# Mutating a minibinder against a DUF4031 domain-containing protein

Our target is a DUF4031 domain-containing protein: MAVYVDDMKWPFKGMVMCHMLADTTEELHAMAALLGMERRWVQYPGTPKEHYDIPMQRRVLAVEAGAIEVNWRFVVGLIRSRRDDAT

We start from this minibinder: QPDQSSEEEHIAVMRRKYPKDFARLKALARKLEENGGEMSEADEKEFERLMKKLGFNGRALLHLLPDQ

Predicted complex (target, then binder):
Amino acid sequence: MAVYVDDMKWPFKGMVMCHMLADTTEELHAMAALLGMERRWVQYPGTPKEHYDIPMQRRVLAVEAGAIEVNWRFVVGLIRSRRDDAT
Amino acid sequence: QPDQSSEEEHIAVMRRKYPKDFARLKALARKLEENGGEMSEADEKEFERLMKKLGFNGRALLHLLPDQ
């Protein structure tokens, strides 16, 4: 069970952002809380696409806390896997 | 969620302005998701070309994937 941060970078309000996803919703929100992110900032809550947009500074902290750096191809596969989860 | 609204506007513009290219990009994104992140080299090159042509970056990728 793990948290992932991707390599898709874009500018936002003077910051550079990426995506943060996880194997489970619980892990995603636990890491987000550790990083000081507010729950209401989550994107696509309750769906396979559930994630946070995080700045590079927080990405560094996530990796230090055990998040795994991944590419966009992995992120797409993760979303598919979450769509296919538990019957 | 002001940023999600801005990306949705960009998507709507590109869907209207370049309907065939946008439809192809969506089809490739669906194929990519269905195959767990795997595509042929030719499809990858086409996907990257269309992303660049329509002005999409990594933020848009998640908006292009099926919601459900």

Every structure and binding outcome here is computed rather than measured.

Round 1. The predicted effect of D3N, L32M and D67P on binding, judged against the starting design, our first reference, is a reduction. Binder Leu32, in helix 2, rests against target Trp72 and Val76, while Asp67 in the binder's tail forms a salt bridge with target Lys49. Binder Asp3 has no steady partner. The mutant cannot be placed reliably, so losing that bridge is just one possible cause.

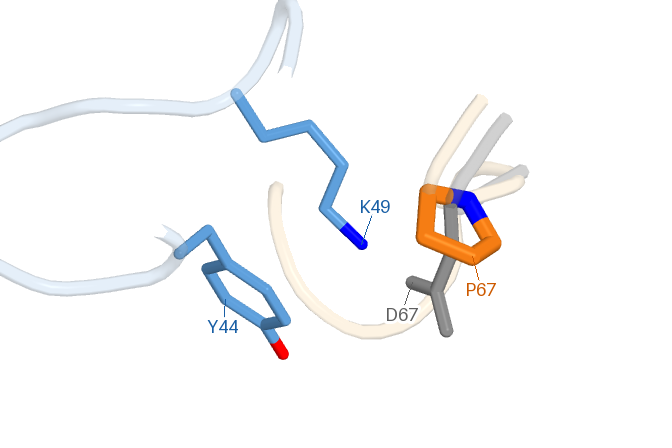
D67P beside target Tyr44 and Lys49, with the old side chain gray, the new one orange and target residues blue. Each close-up shows one of several predicted models, with close polar atoms joined by dashes; the description keeps to bonds found in a majority of the models.

Round 2. Introduced into the binder, E44F gives a predicted affinity that is compromised. Glu44, in the binder's helix 3, lies against target Arg73 and pairs with its charge. Phenylalanine cannot form that salt bridge, which probably explains the drop, although the mutant's position is uncertain.

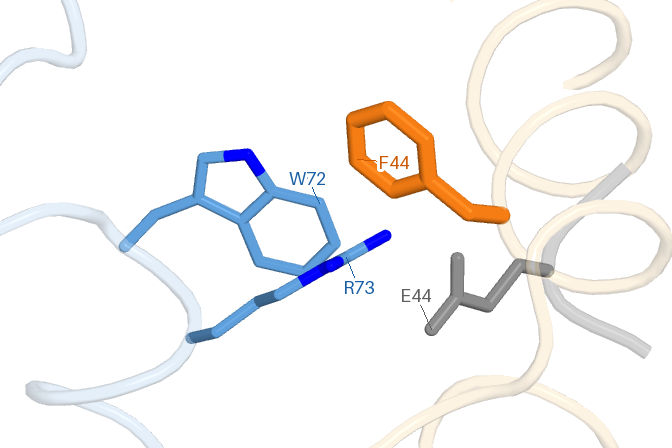
E44F beside target Trp72 and Arg73.

Round 3. Now, when it comes to E34P, E48Q and D67M, modelled binding gets worse. Binder Glu34 makes a backbone hydrogen bond to target Arg80, while binder Glu48 has no lasting contact. No dependable complex emerges. Proline may distort helix 2, and methionine removes the charge facing target Lys49, but we cannot separate these effects.

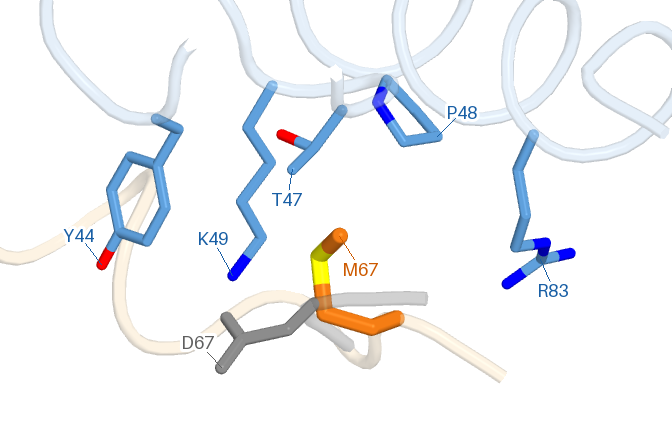
D67M among target Tyr44, Thr47, Pro48, Lys49 and Arg83.

Round 4. Here we examine L32Q and E38K. Predicted binding is diminished by them. Glutamine puts a polar group where leucine covers target Trp72 and Val76, and lysine puts a positive charge where glutamate grazes target Arg73. Either could be unfavorable, and we have no trustworthy pose to consult.

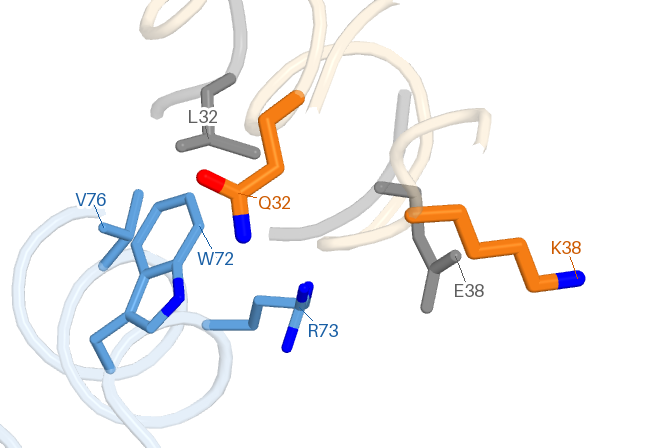
L32Q and E38K with target Trp72, Arg73 and Val76.

Round 5. With the reference as the baseline, H63V, P66Q and D67Q lower the computed affinity. Binder His63 packs against target Tyr44 and hydrogen bonds to it, and binder Pro66 has a backbone hydrogen bond to target Arg83. The mutant's placement is unresolved. Still, valine cannot copy histidine's hydrogen bond, nor glutamine the salt bridge to target Lys49, so both may contribute.

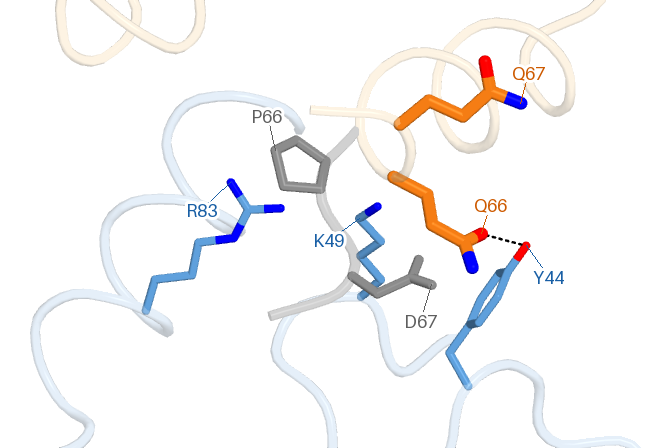
P66Q and D67Q with target Tyr44, Lys49 and Arg83.

Round 6. The predicted effect of G58D on binding, judged against the reference, is roughly neutral. Gly58, in the binder's helix 4, only brushes target Met8 and His19. Aspartate settles against that methionine, so there is apparently room for a side chain, though this one brings no clear benefit.

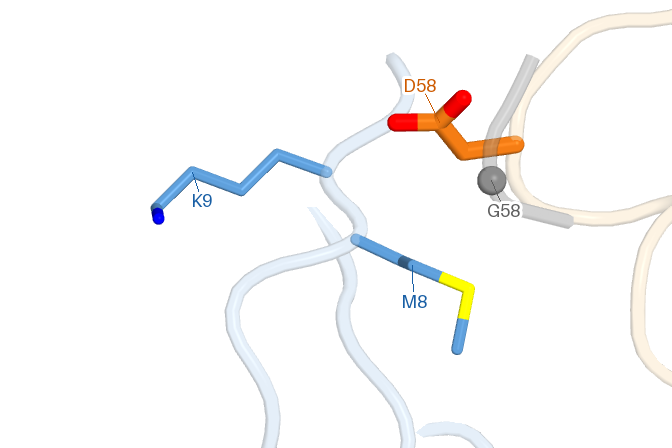
G58D beside target Met8 and Lys9.

Round 7. Introduced into the binder, G58N gives an improved predicted affinity. Asparagine also meets target Met8, and adds a hydrogen bond to the backbone of target Lys9. Its amide can donate a hydrogen bond where aspartate's carboxylate cannot, which plausibly explains the difference. Although binder Pro66 loses its bond to target Arg83, this mutant becomes the reference.

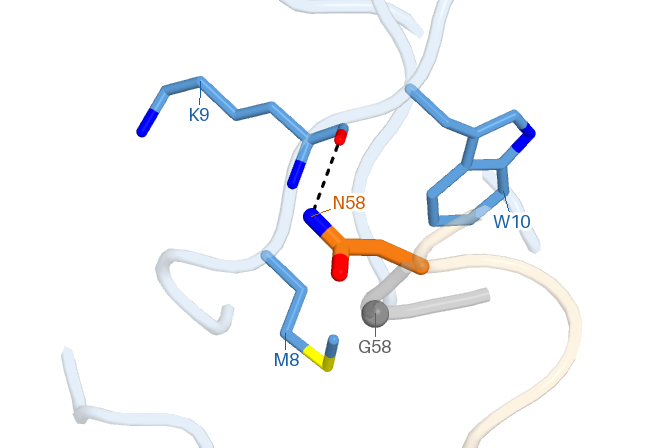
G58N beside target Met8, Lys9 and Trp10.

Round 8. When it comes to Y18A, modelled binding stays about where it was. Neither side chain at this binder loop position steadily touches the target. Elsewhere, binder Pro66 regains its bond to target Arg83, and binder Gln4 stops packing against target Gln43. We keep the reference.

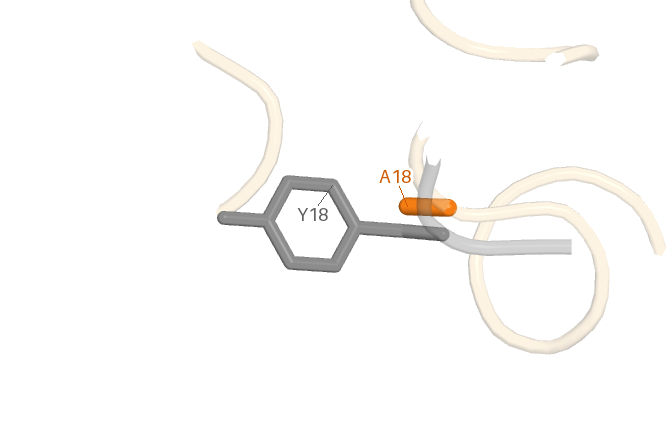
Y18A, with no target residue near enough to draw.

Round 9. Here we examine Q1F and P2L. Predicted binding is essentially unaffected. Binder Phe1 keeps glutamine's contact with target Trp41 and adds target Met15. Binder Leu2 leans on target Phe12, which proline only skims. The extra hydrophobic contact seems to buy little, and neither mutation is kept.

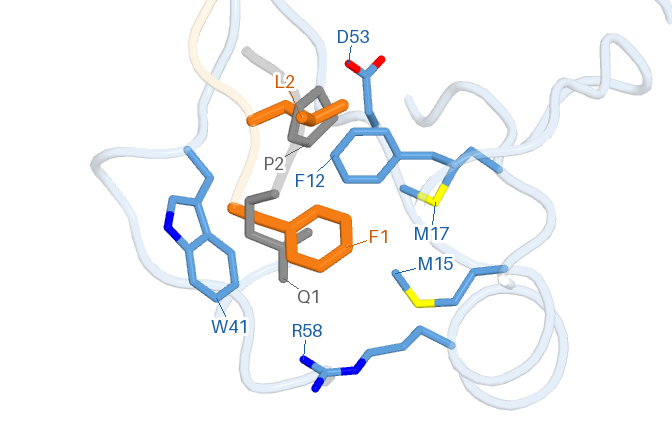
Q1F and P2L with target residues including Phe12, Met15, Met17 and Trp41.

Round 10. With the reference as the baseline, E33V, E34D and N35G raise predicted affinity greatly. Binder Glu33 lies against target Val76 and Arg80 and bridges to target Arg83; valine keeps only the Arg80 packing. The salt bridge passes to binder Asp34, which retains the backbone hydrogen bond to target Arg80. Binder position 35 stays peripheral.

Farther away, binder Asp67 gains packing against target Pro48 and Lys49, while binder Asn57, Arg59 and Leu62 lose contacts with target Trp10, Asp53 and Ile79, respectively. The end of helix 2 may now fit the arginines better, but no single mutation can take the credit. All three enter the reference.

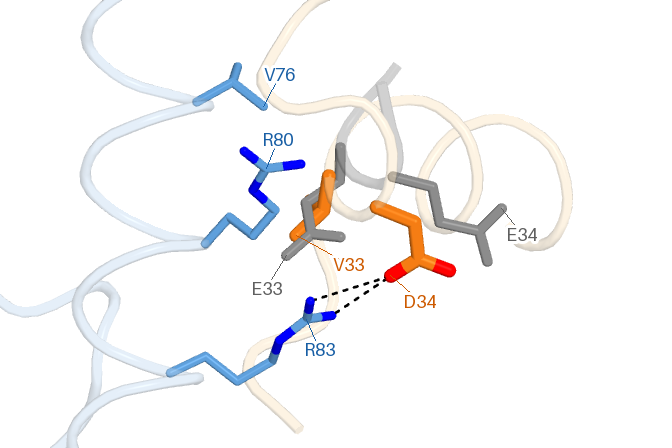
E33V and E34D with target Val76, Arg80 and Arg83.

Round 11. The effect of Q1V, R30I and L61V on computed binding is a large reduction. Binder positions 1 and 61 still touch target Trp41 and Met8, respectively, and replacing binder Arg30 removes a like charge near target Arg83. Those contacts do not explain the drop. Indirect losses may contribute: binder Asn58 leaves target Trp10, and binder Asp67 leaves target Pro48.

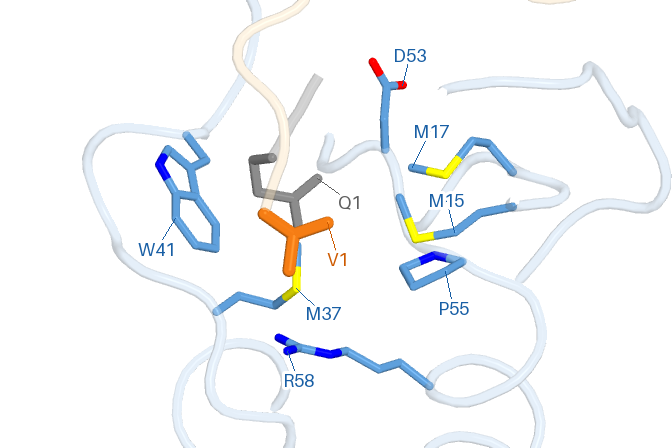
Q1V with target residues including Met15, Met17 and Trp41.

Round 12. Introduced together, E8Q and L64K leave predicted affinity severely compromised. Glu8, in the binder's helix 1, hydrogen bonds to target Tyr44, and binder Leu64 lightly touches target Lys49. A weakened hydrogen bond or repulsion between lysines could be responsible, but the mutant has no reliable pose to confirm either.

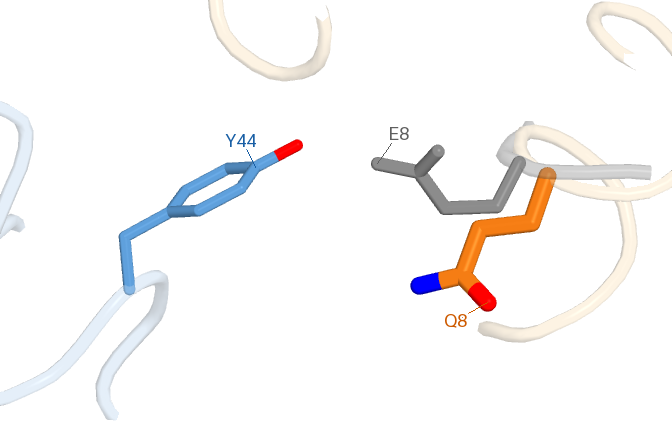
E8Q beside target Tyr44, with the variant laid onto the earlier design's pose.

Round 13. Now, with Q1D, P2K and P66A, modelled binding gets much worse. In the reference, binder Gln1 rests on target Trp41, and binder Pro2 on target Phe12 and Met17. Binder Pro66 only grazes target Lys49 and Ile79. Charges may suit the hydrophobic patch around the binder's first residues poorly, though how this mutant would sit is unclear.

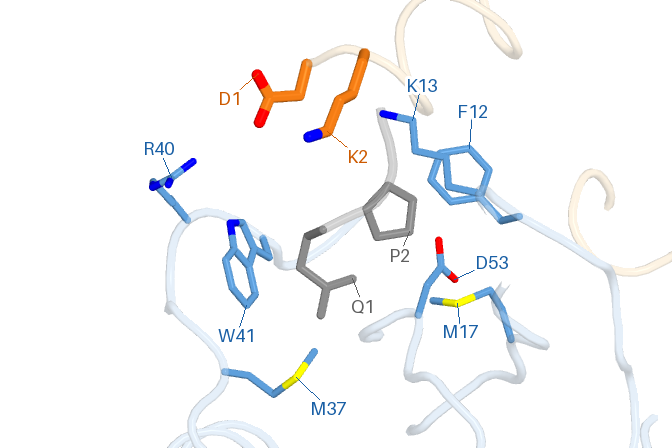
Q1D and P2K near target Phe12, Met17 and Trp41, with the variant laid onto the earlier design's pose.

Round 14. Here we examine Q4N and L65P. Predicted binding is sharply diminished. Binder Gln4 lies against target Gln43, and binder Leu65 makes a backbone hydrogen bond to target Lys49. Asparagine has less reach, while proline restricts the backbone and lacks its amide hydrogen. Without a credible model of the complex, both remain suspects.

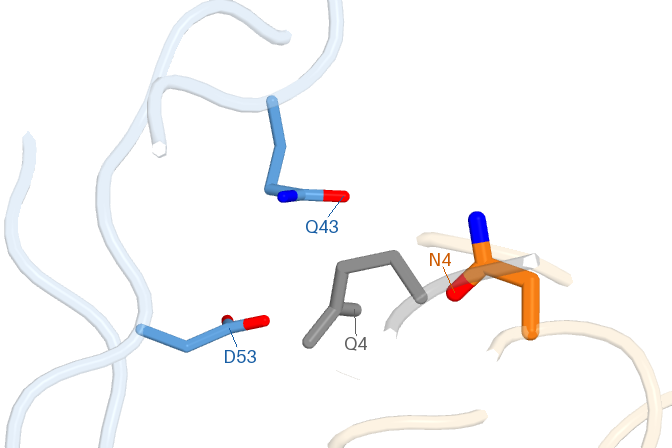
Q4N beside target Gln43 and Asp53.

Round 15. Against the reference, Q1S and L61F raise the expected affinity. Where binder Leu61 packs only against target Met8, phenylalanine also reaches target Trp72 and Val76, plausibly filling this hydrophobic site better. Binder position 1 trades packing on target Trp41 for a hydrogen bond to target Gln43.

Binder Gln4 also exchanges its packing on target Gln43 for a backbone hydrogen bond, and now lies against target Tyr44 and bonds to its backbone. Binder Leu62 loses contact with target Val75. Either mutation could drive the gain, and both are carried forward.

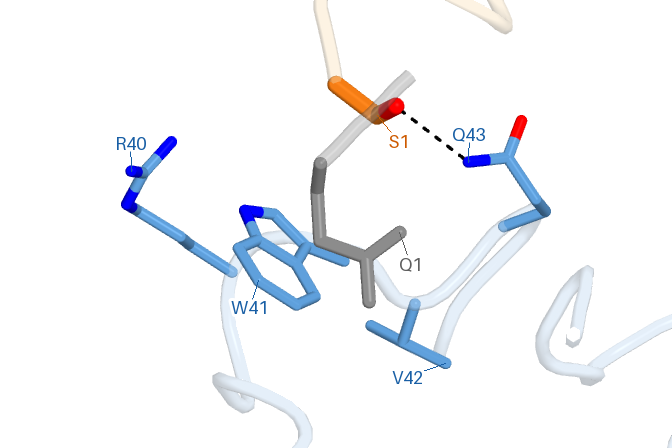
Q1S with target Arg40, Trp41, Val42 and Gln43, the earlier binder laid onto the variant's pose.

Round 16. The predicted effect of Q4L and G37E on binding, judged against the reference, is a large reduction. Binder Leu4 loses glutamine's hydrogen bonds and hardly reaches target Gln43 and Tyr44. Binder Glu37 loses the backbone bond to target Arg73, perhaps because the loop needs glycine's flexibility. Binder Ser1 also releases target Gln43, and helix 2 rearranges its contacts with target Arg80. New packing between binder Glu44 and target Trp72 evidently does not compensate.

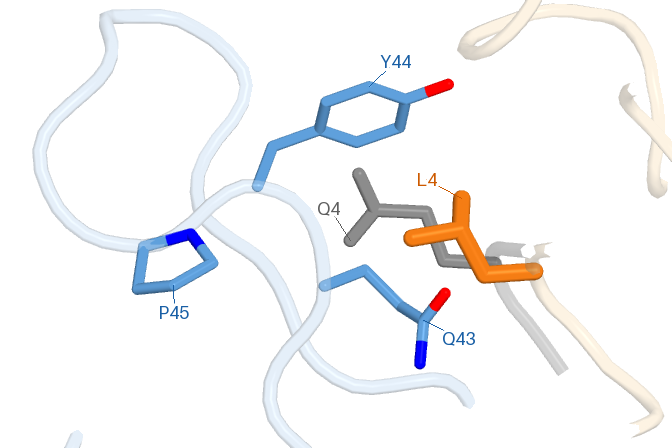
Q4L beside target Gln43, Tyr44 and Pro45.

Our best design is therefore that of round 15, carrying Q1S, E33V, E34D, N35G, G58N and L61F. Its interface is modelled with confidence, and it is predicted to bind far better than the start: SPDQSSEEEHIAVMRRKYPKDFARLKALARKLVDGGGEMSEADEKEFERLMKKLGFNNRAFLHLLPDQ

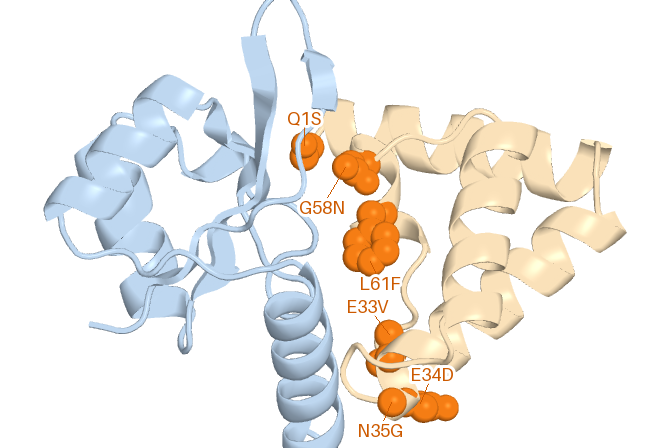
The whole final complex, with the target pale blue, the binder pale orange and side chains that differ from the start as orange spheres.

So what does this target want? The predictions favor hydrophobic cover for its Met8, Trp72 and Val76, supplied between them by binder Leu32 and Phe61. Alongside, they favor a neutral amide, binder Asn58, bonding to the backbone of target Lys9. That is the only gain traced to a single mutation.

Around the target's arginines, they favor acidic partners: binder Asp34 for target Arg83, and binder Glu38 and Glu44 for target Arg73, with binder Val33 packing against target Val76 and Arg80. Target Gln43 and Tyr44 take polar partners, namely binder Ser1, Gln4, Glu8 and His63. Target Lys49 is held by backbone hydrogen bonds from binder Leu62, His63 and Leu65, with binder Asp67 beside it.

The predictions disfavor replacing binder Glu44 with phenylalanine. More tentatively, since these mutations come in groups, they disfavor a polar residue at binder position 32, a smaller one at 61, charges at 1 and 2, proline at 34 or 65, and giving up binder Gln4, Gly37 or Asp67.